# Designing a minibinder for a hemerythrin-like protein

The target is a hemerythrin-like domain-containing protein from Gammaproteobacteria.

Target sequence: MSGMIKQLHIDHINMARLLDLINEQMEAFQTGEIPDYVLMADIMQYMANYPDLFHHPAEDLIFGRLAELDEGIRPTAADLIQEHVALTRQGEALLDVLKTIMNEYPVEREDLESGAREYVSRLRAHMNREEGRMFPMAREALKEEHWEEIQTAMGNMEDPLFGKKTIETEYMALYNYIRNCE

Starting binder: PAYGYAYLFSLEIEEVLEKGDEALKELDEDFKEFIELVKRGQVSKSEVKDVLKIFEEVYEKLKGSDDEIEKRVAKWLEKSIKDLKELLKELN

In silico complex, binder last:
Amino acid sequence: MSGMIKQLHIDHINMARLLDLINEQMEAFQTGEIPDYVLMADIMQYMANYPDLFHHPAEDLIFGRLAELDEGIRPTAADLIQEHVALTRQGEALLDVLKTIMNEYPVEREDLESGAREYVSRLRAHMNREEGRMFPMAREALKEEHWEEIQTAMGNMEDPLFGKKTIETEYMALYNYIRNCE
Amino acid sequence: PAYGYAYLFSLEIEEVLEKGDEALKELDEDFKEFIELVKRGQVSKSEVKDVLKIFEEVYEKLKGSDDEIEKRVAKWLEKSIKDLKELLKELN
């Protein structure tokens, strides 16, 4: 199994864990507690800095190559590639809402809650479709030369939060939260 | 769910059963890295329990096999199950 596809699986595990934290904050919010807006903003900043910039572009290349090899998968590949654009926009919108709250400007309760819950739901459904269909097809259909071309096009990508021995200052608070919430 | 460490390791075990010793070496390296991630708090206790459950299920299916690669995988699983149980004790 290609090292790239293993990393994409691991990325989904890490993303799902962070999405669980967002949902936990929205469950607390629904019961009248104040969410940890800094935590949520740190998670959304991570999503912008690694999944949106590296994980999704790598998937776009994989799905594009699959669509060349299998005409039957072309509509699904196109939908998933387009969903990456939509998820980036939804993530940016959610981060903007969180920053507005943190700057002490009012936000409608529904705008925060529905924005967060819709992002989580959409990204989970998206990852499920990738894991359930696209990744099995990629493991079977793509040859070593295809994986080498995709790796070359993406260059060297490194998750700034997960798997590192030394964590950069901007991610230290999120890192410590993850370690201590168990 | 389709994107947990239990699922990832199940895919790697299937690859060992198809391709043999080189894939087993990769599985062992990935498992050692997983253990380090658990120790650093980057993997939940629940995920460790899910991996243990899958390893035990596959071990039960493969133990007693006459196939050489299945015997090697079963032996690897037996050791890895012990490692996971010890790790879970340390997390408490």

Every structure and binding outcome here is a computed prediction, not a laboratory measurement.

## The binder's N-terminus and the contacts around target K6

In round 1, what do the binder substitutions A2->W and D30->V mean for binding?

Predicted binding is greatly reduced. In the N-terminal loop, W2 rests against target E131 and G132, where alanine had no stable partner. In helix 2, however, V30 cannot form aspartate's salt bridge to target K6. That loss may outweigh the new packing, though neither substitution is tested alone. The starting design remains the incumbent, the best design so far.

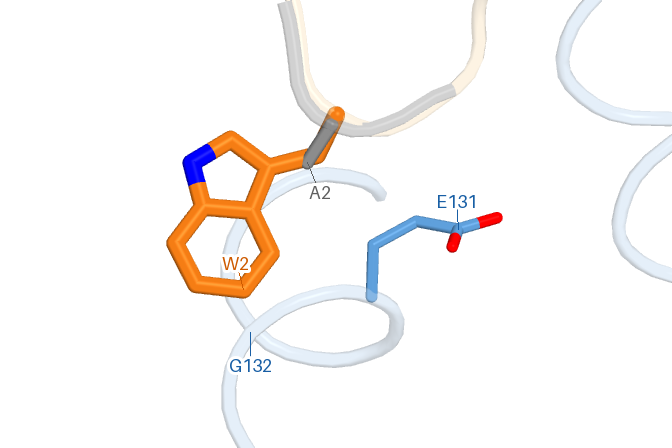
A2->W beside target E131 and G132, with the old side chain gray, the new one orange and target residues blue. The close-ups each come from a single predicted structure, whose polar contacts are dashed; some don't hold up in repeat predictions, and the text doesn't count them.

Do D30->Y and E47->M, in round 2, compromise recognition of the target?

Yes, predicted recognition suffers, and both are discarded. Y30 lies against target K6 without pairing with its charge, and binder E26 loses its salt bridge to the same lysine. New packing between M47, in helix 3, and target I13 apparently fails to compensate.

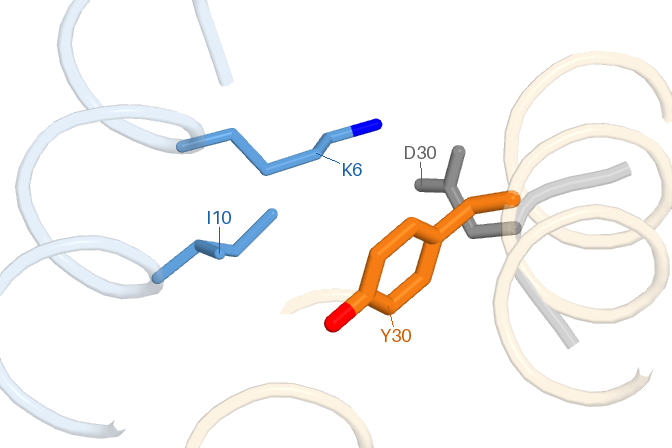
D30->Y with target K6 and I10.

## The N-terminal loop and the start of helix 1

Is the round 3 variant, Y5->L with Y7->V, worth pursuing?

No, it is predicted to bind far worse and is dropped. In the incumbent's helix 1, Y5 covers target I10 and I13, while Y7 only grazes target H9, E131 and R139. The variant cannot be placed reliably on the target. Smaller side chains may leave the isoleucines poorly covered, but either substitution could be responsible.

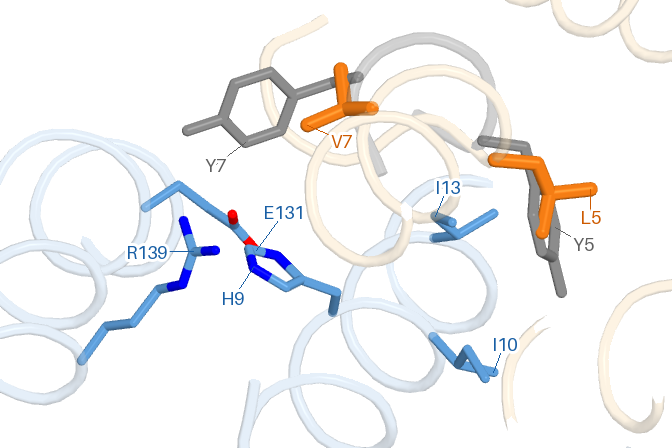
Y5->L and Y7->V with target H9, I10, I13, E131 and R139.

Is binding impaired by Y3->E in round 4?

Yes, modelled binding is impaired, so the incumbent stands. The loop tyrosine nestles among target H12, A16, M127, N128 and E131, whereas glutamate merely brushes target I13. Lost packing and repulsion from target E131 are both plausible causes.

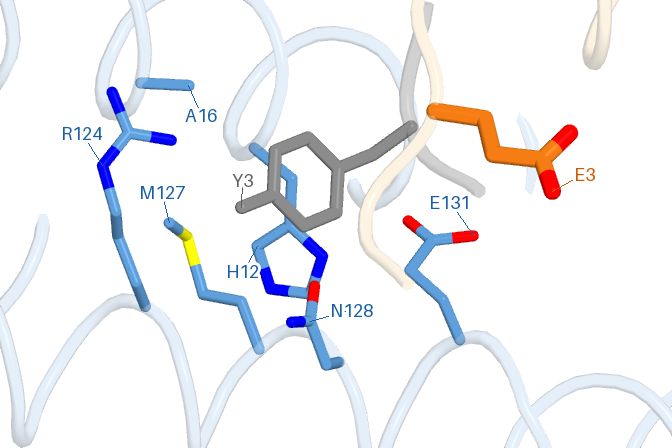
Y3->E with target H12, A16, R124, M127, N128 and E131.

What is the binding consequence of Y3->R and K39->R in round 5?

Predicted binding is enhanced, and both substitutions enter the incumbent. R3 gives up most of tyrosine's packing but stays against target E131 and adds a backbone hydrogen bond with it. Binder Y7 also settles onto target H9. Position 39, in helix 2, has no lasting contact before or after, so a positive charge near the acidic E131 is the likelier explanation, although it is not isolated.

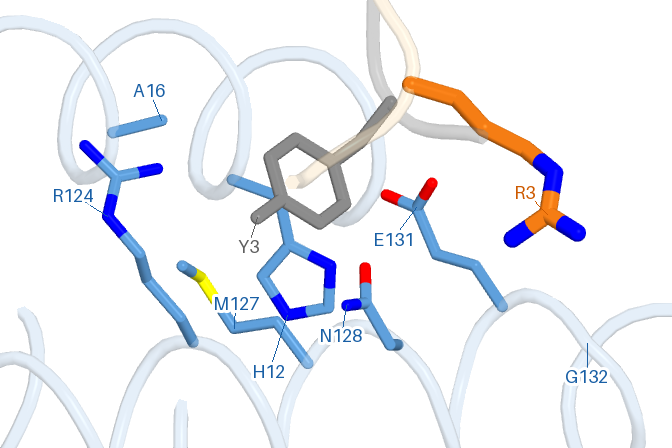
Y3->R with target H12, A16, R124, M127, N128, E131 and G132.

Does Y5->W, in round 6, compromise recognition?

No, predicted recognition is about the same, and the incumbent keeps Y5. Tryptophan spans target I10 and I13 as tyrosine does, suggesting that either large aromatic side chain suits this hydrophobic patch.

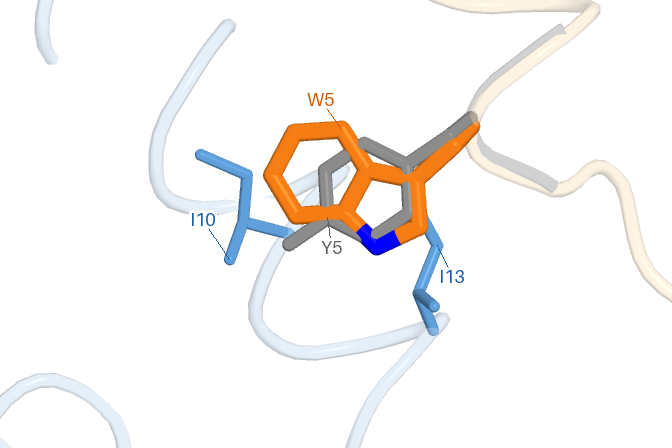
Y5->W with target I10 and I13.

Is G4->V with Y5->I, in round 7, worth taking further?

No, computed binding is far worse, and neither is kept. The variant has no dependable bound arrangement from which to read contacts. Valine may crowd or stiffen the loop where G4 skims target I13, and isoleucine may lack the reach of Y5 across target I10 and I13.

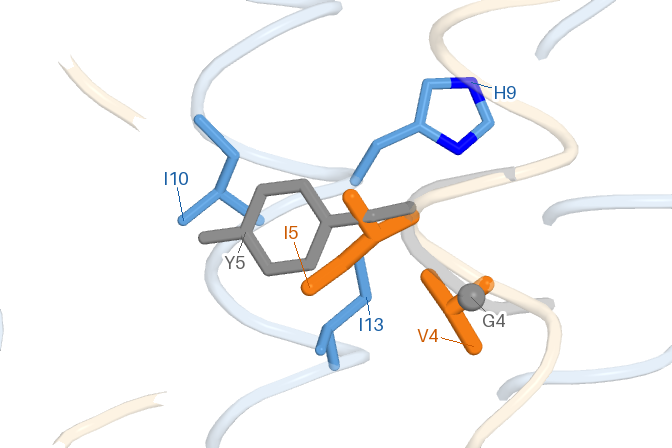
G4->V and Y5->I laid onto the earlier design's pose, with target H9, I10 and I13.

## Helix 1 and the turn between helices 2 and 3

Do E15->I and Q42->D impair binding in round 8?

Yes, predicted binding is severely impaired, and the pair is rejected. In helix 1, I15 still touches target M1 but loses glutamate's hydrogen bond to its backbone. In the loop, Q42 hydrogen-bonds to the backbone of target L161 and G163 and leans on target F162 and Y175. The shorter, charged D42 loses these, retaining only a backbone hydrogen bond with target R17.

Elsewhere, binder L8 leaves target I10 and binder E12 loses its salt bridge to target K6, while binder R3 gains one to target E131. The damage cannot be assigned to one substitution.

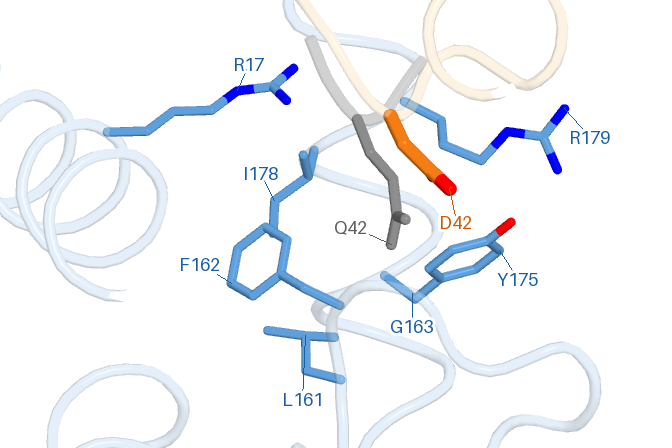
Q42->D with target R17, L161, F162, G163, Y175, I178 and R179.

How does Y5->F affect binding in round 9?

Predicted binding is reduced, so Y5 stays. Phenylalanine keeps the contact with target I13 but loses I10. It lacks only tyrosine's hydroxyl, which may therefore extend or orient the ring enough to cover both.

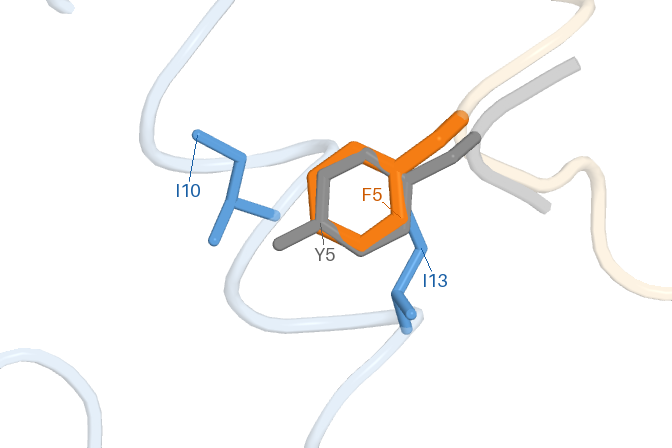
Y5->F with target I10 and I13.

In round 10, do Y5->M and V43->Y compromise recognition?

Yes, modelled recognition is weaker, and neither is retained. The flexible M5 reaches target I13 but not I10. In the loop, V43 only skims target R17, and the larger Y43 adds merely glancing contacts with target I10, I13 and E182. Binder E33 gains a salt bridge to target K164, but binder Y7 leaves target H9 and binder Q42 loses its hydrogen bonds to target L161 and G163.

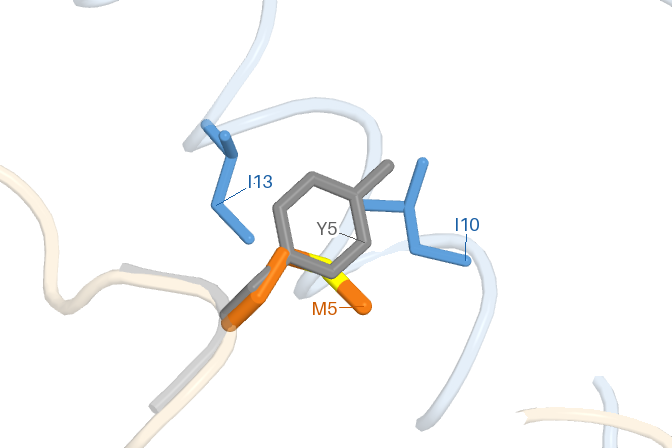
Y5->M with target I10 and I13.

Is the round 11 variant, L8->W with R40->D, worth pursuing?

No, it is expected to bind far worse and is set aside. No reliable bound structure emerges. In the incumbent, L8 of helix 1 fits against target H9 and I10, where tryptophan may be too bulky. R40 of helix 2 makes backbone-mediated hydrogen bonds with target G163 and R179, and aspartate shortens its side chain and reverses its charge. Either change could disrupt the fit.

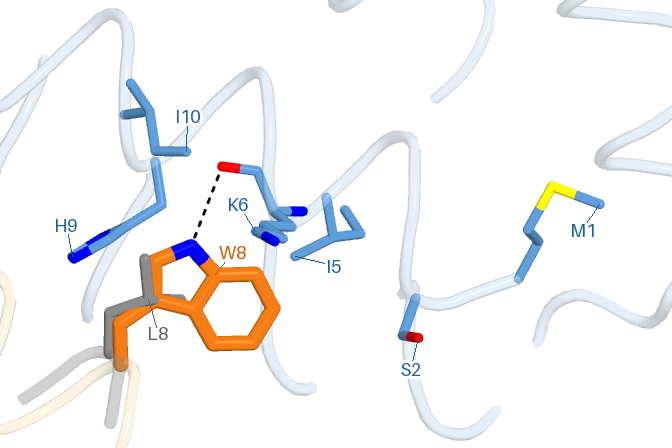
L8->W with target M1, S2, I5, K6, H9 and I10.

Is binding impaired by Y5->R in round 12?

Yes, predicted binding weakens, and the incumbent is unchanged. Arginine still lies across target I10 and I13, so the contacts alone do not explain the result. A flexible, charged chain is probably a poorer partner for isoleucines than an aromatic ring.

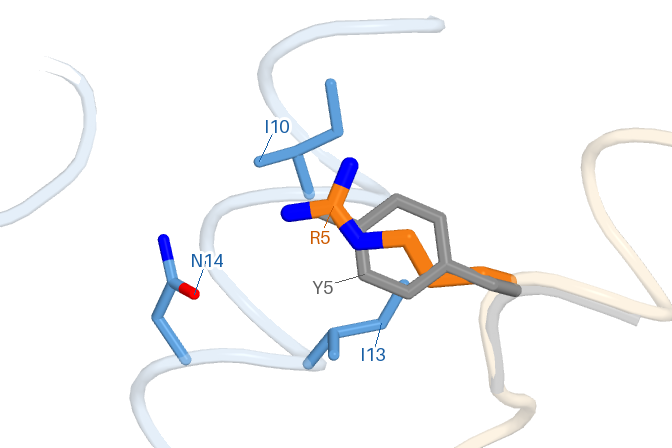
Y5->R with target I10, I13 and N14.

What does S44->K do to binding in round 13?

It enhances predicted binding, and K44 joins R3 and R39 in the incumbent. The loop serine hardly reaches target R17 and E182, whereas lysine packs against both. Its length probably supplies the contact, and its charge may suit E182, although no salt bridge is seen.

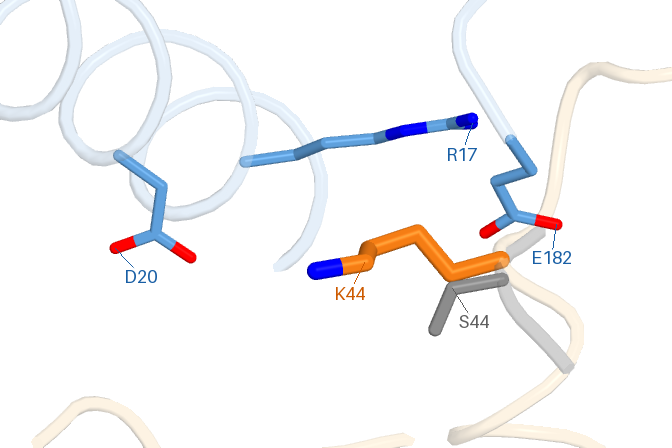
S44->K with target R17, D20 and E182.

## The patches around target E131 and K6

Do R3->H and E15->R, in round 14, compromise recognition?

Yes, predicted recognition falls sharply, and both are discarded. H3 packs among target H12, M127, N128 and E131 and hydrogen-bonds to N128, but forfeits the salt bridge and backbone hydrogen bond that R3 now makes with E131. R15 touches target M1 without glutamate's hydrogen bond. Binder E12 and E26 also lose their salt bridges to target K6, and binder R40 approaches the like-charged target K165. Poorer charge matching may outweigh the added packing.

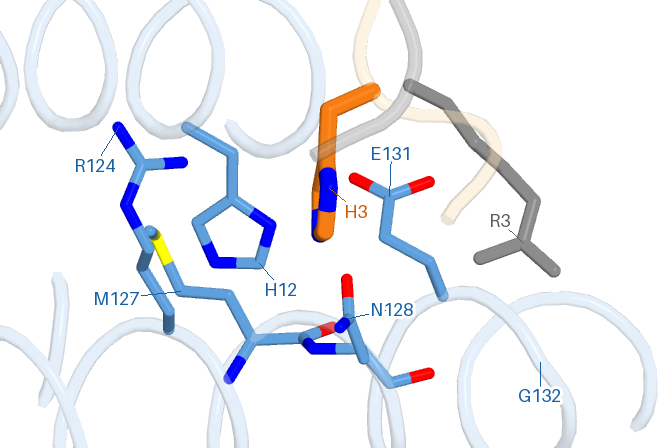
R3->H with target H12, R124, M127, N128, E131 and G132.

Is A2->L, in round 15, worth taking further?

Not for binding, which is predicted to stay about the same, so A2 remains. Leucine turns alanine's faint contacts into packing against target M127 and N128, with a backbone hydrogen bond to N128. Binder R40 again nears target K165, and repulsion there might offset any gain.

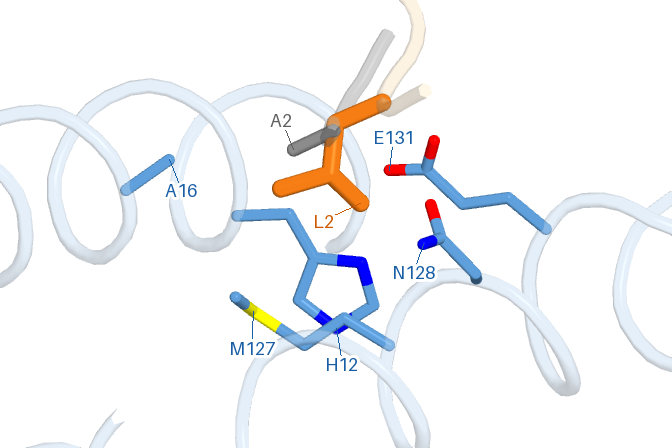
A2->L with target H12, A16, M127, N128 and E131.

Is binding impaired by E12->I and L37->K in round 16?

Not at all: predicted binding is enhanced, and both enter the incumbent. In helix 1, I12 gives up glutamate's salt bridge to target K6 but keeps the packing. Binder E26 and D30 still pair with that lysine, so a nonpolar neighbor may suit it. In helix 2, L37 grazes target G163, while K37 grazes target I10 and F162.

Nearby, binder D30 adds packing against target K6. Binder R40 settles against target K165 and moves its backbone hydrogen bond from target R179 to Y175, while binder Q42 loses hydrogen bonds with target R17 and G163. Neither substitution can take sole credit.

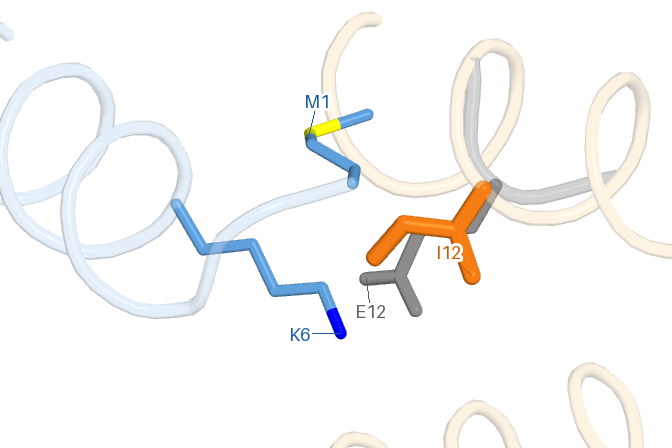
E12->I with target M1 and K6.

## The whole interface

The best design overall carries Y3->R, E12->I, L37->K, K39->R and S44->K. It is predicted to bind far better than the start, with a confidently modelled interface.

Final binder: PARGYAYLFSLIIEEVLEKGDEALKELDEDFKEFIEKVRRGQVKKSEVKDVLKIFEEVYEKLKGSDDEIEKRVAKWLEKSIKDLKELLKELN

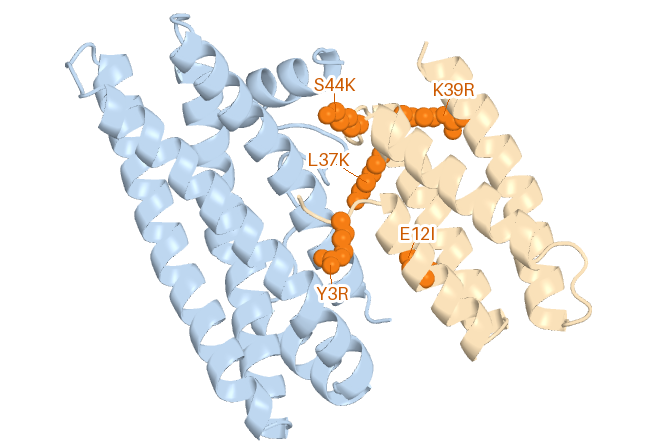
The final complex, with the target pale blue, the binder pale orange and side chains that differ from the start as orange spheres.

The predictions favor a large aromatic at binder position 5, spanning target I10 and I13. Tyrosine and tryptophan serve about equally, while phenylalanine and arginine fall short, as do the paired variants carrying leucine, isoleucine or methionine. Nearby, the favored design keeps a small G4, with Y7 on target H9 and L8 on target K6, H9 and I10.

Around this patch, the predictions favor complementary charge: arginine at binder position 3 for target E131, and acidic E26 and D30 for target K6, beside which binder position 12 can be nonpolar. They also favor keeping binder E15 and Q42 as hydrogen-bond partners for the target's backbone, and a long lysine at position 44 to reach target R17.

Glutamate at binder position 3 is predicted to hurt. Paired substitutions also caution, less conclusively, against extra bulk at positions 4 and 8, aspartate at 40 or 42, and removing the acid at 15 or 30. Added packing alone does not ensure better predicted binding.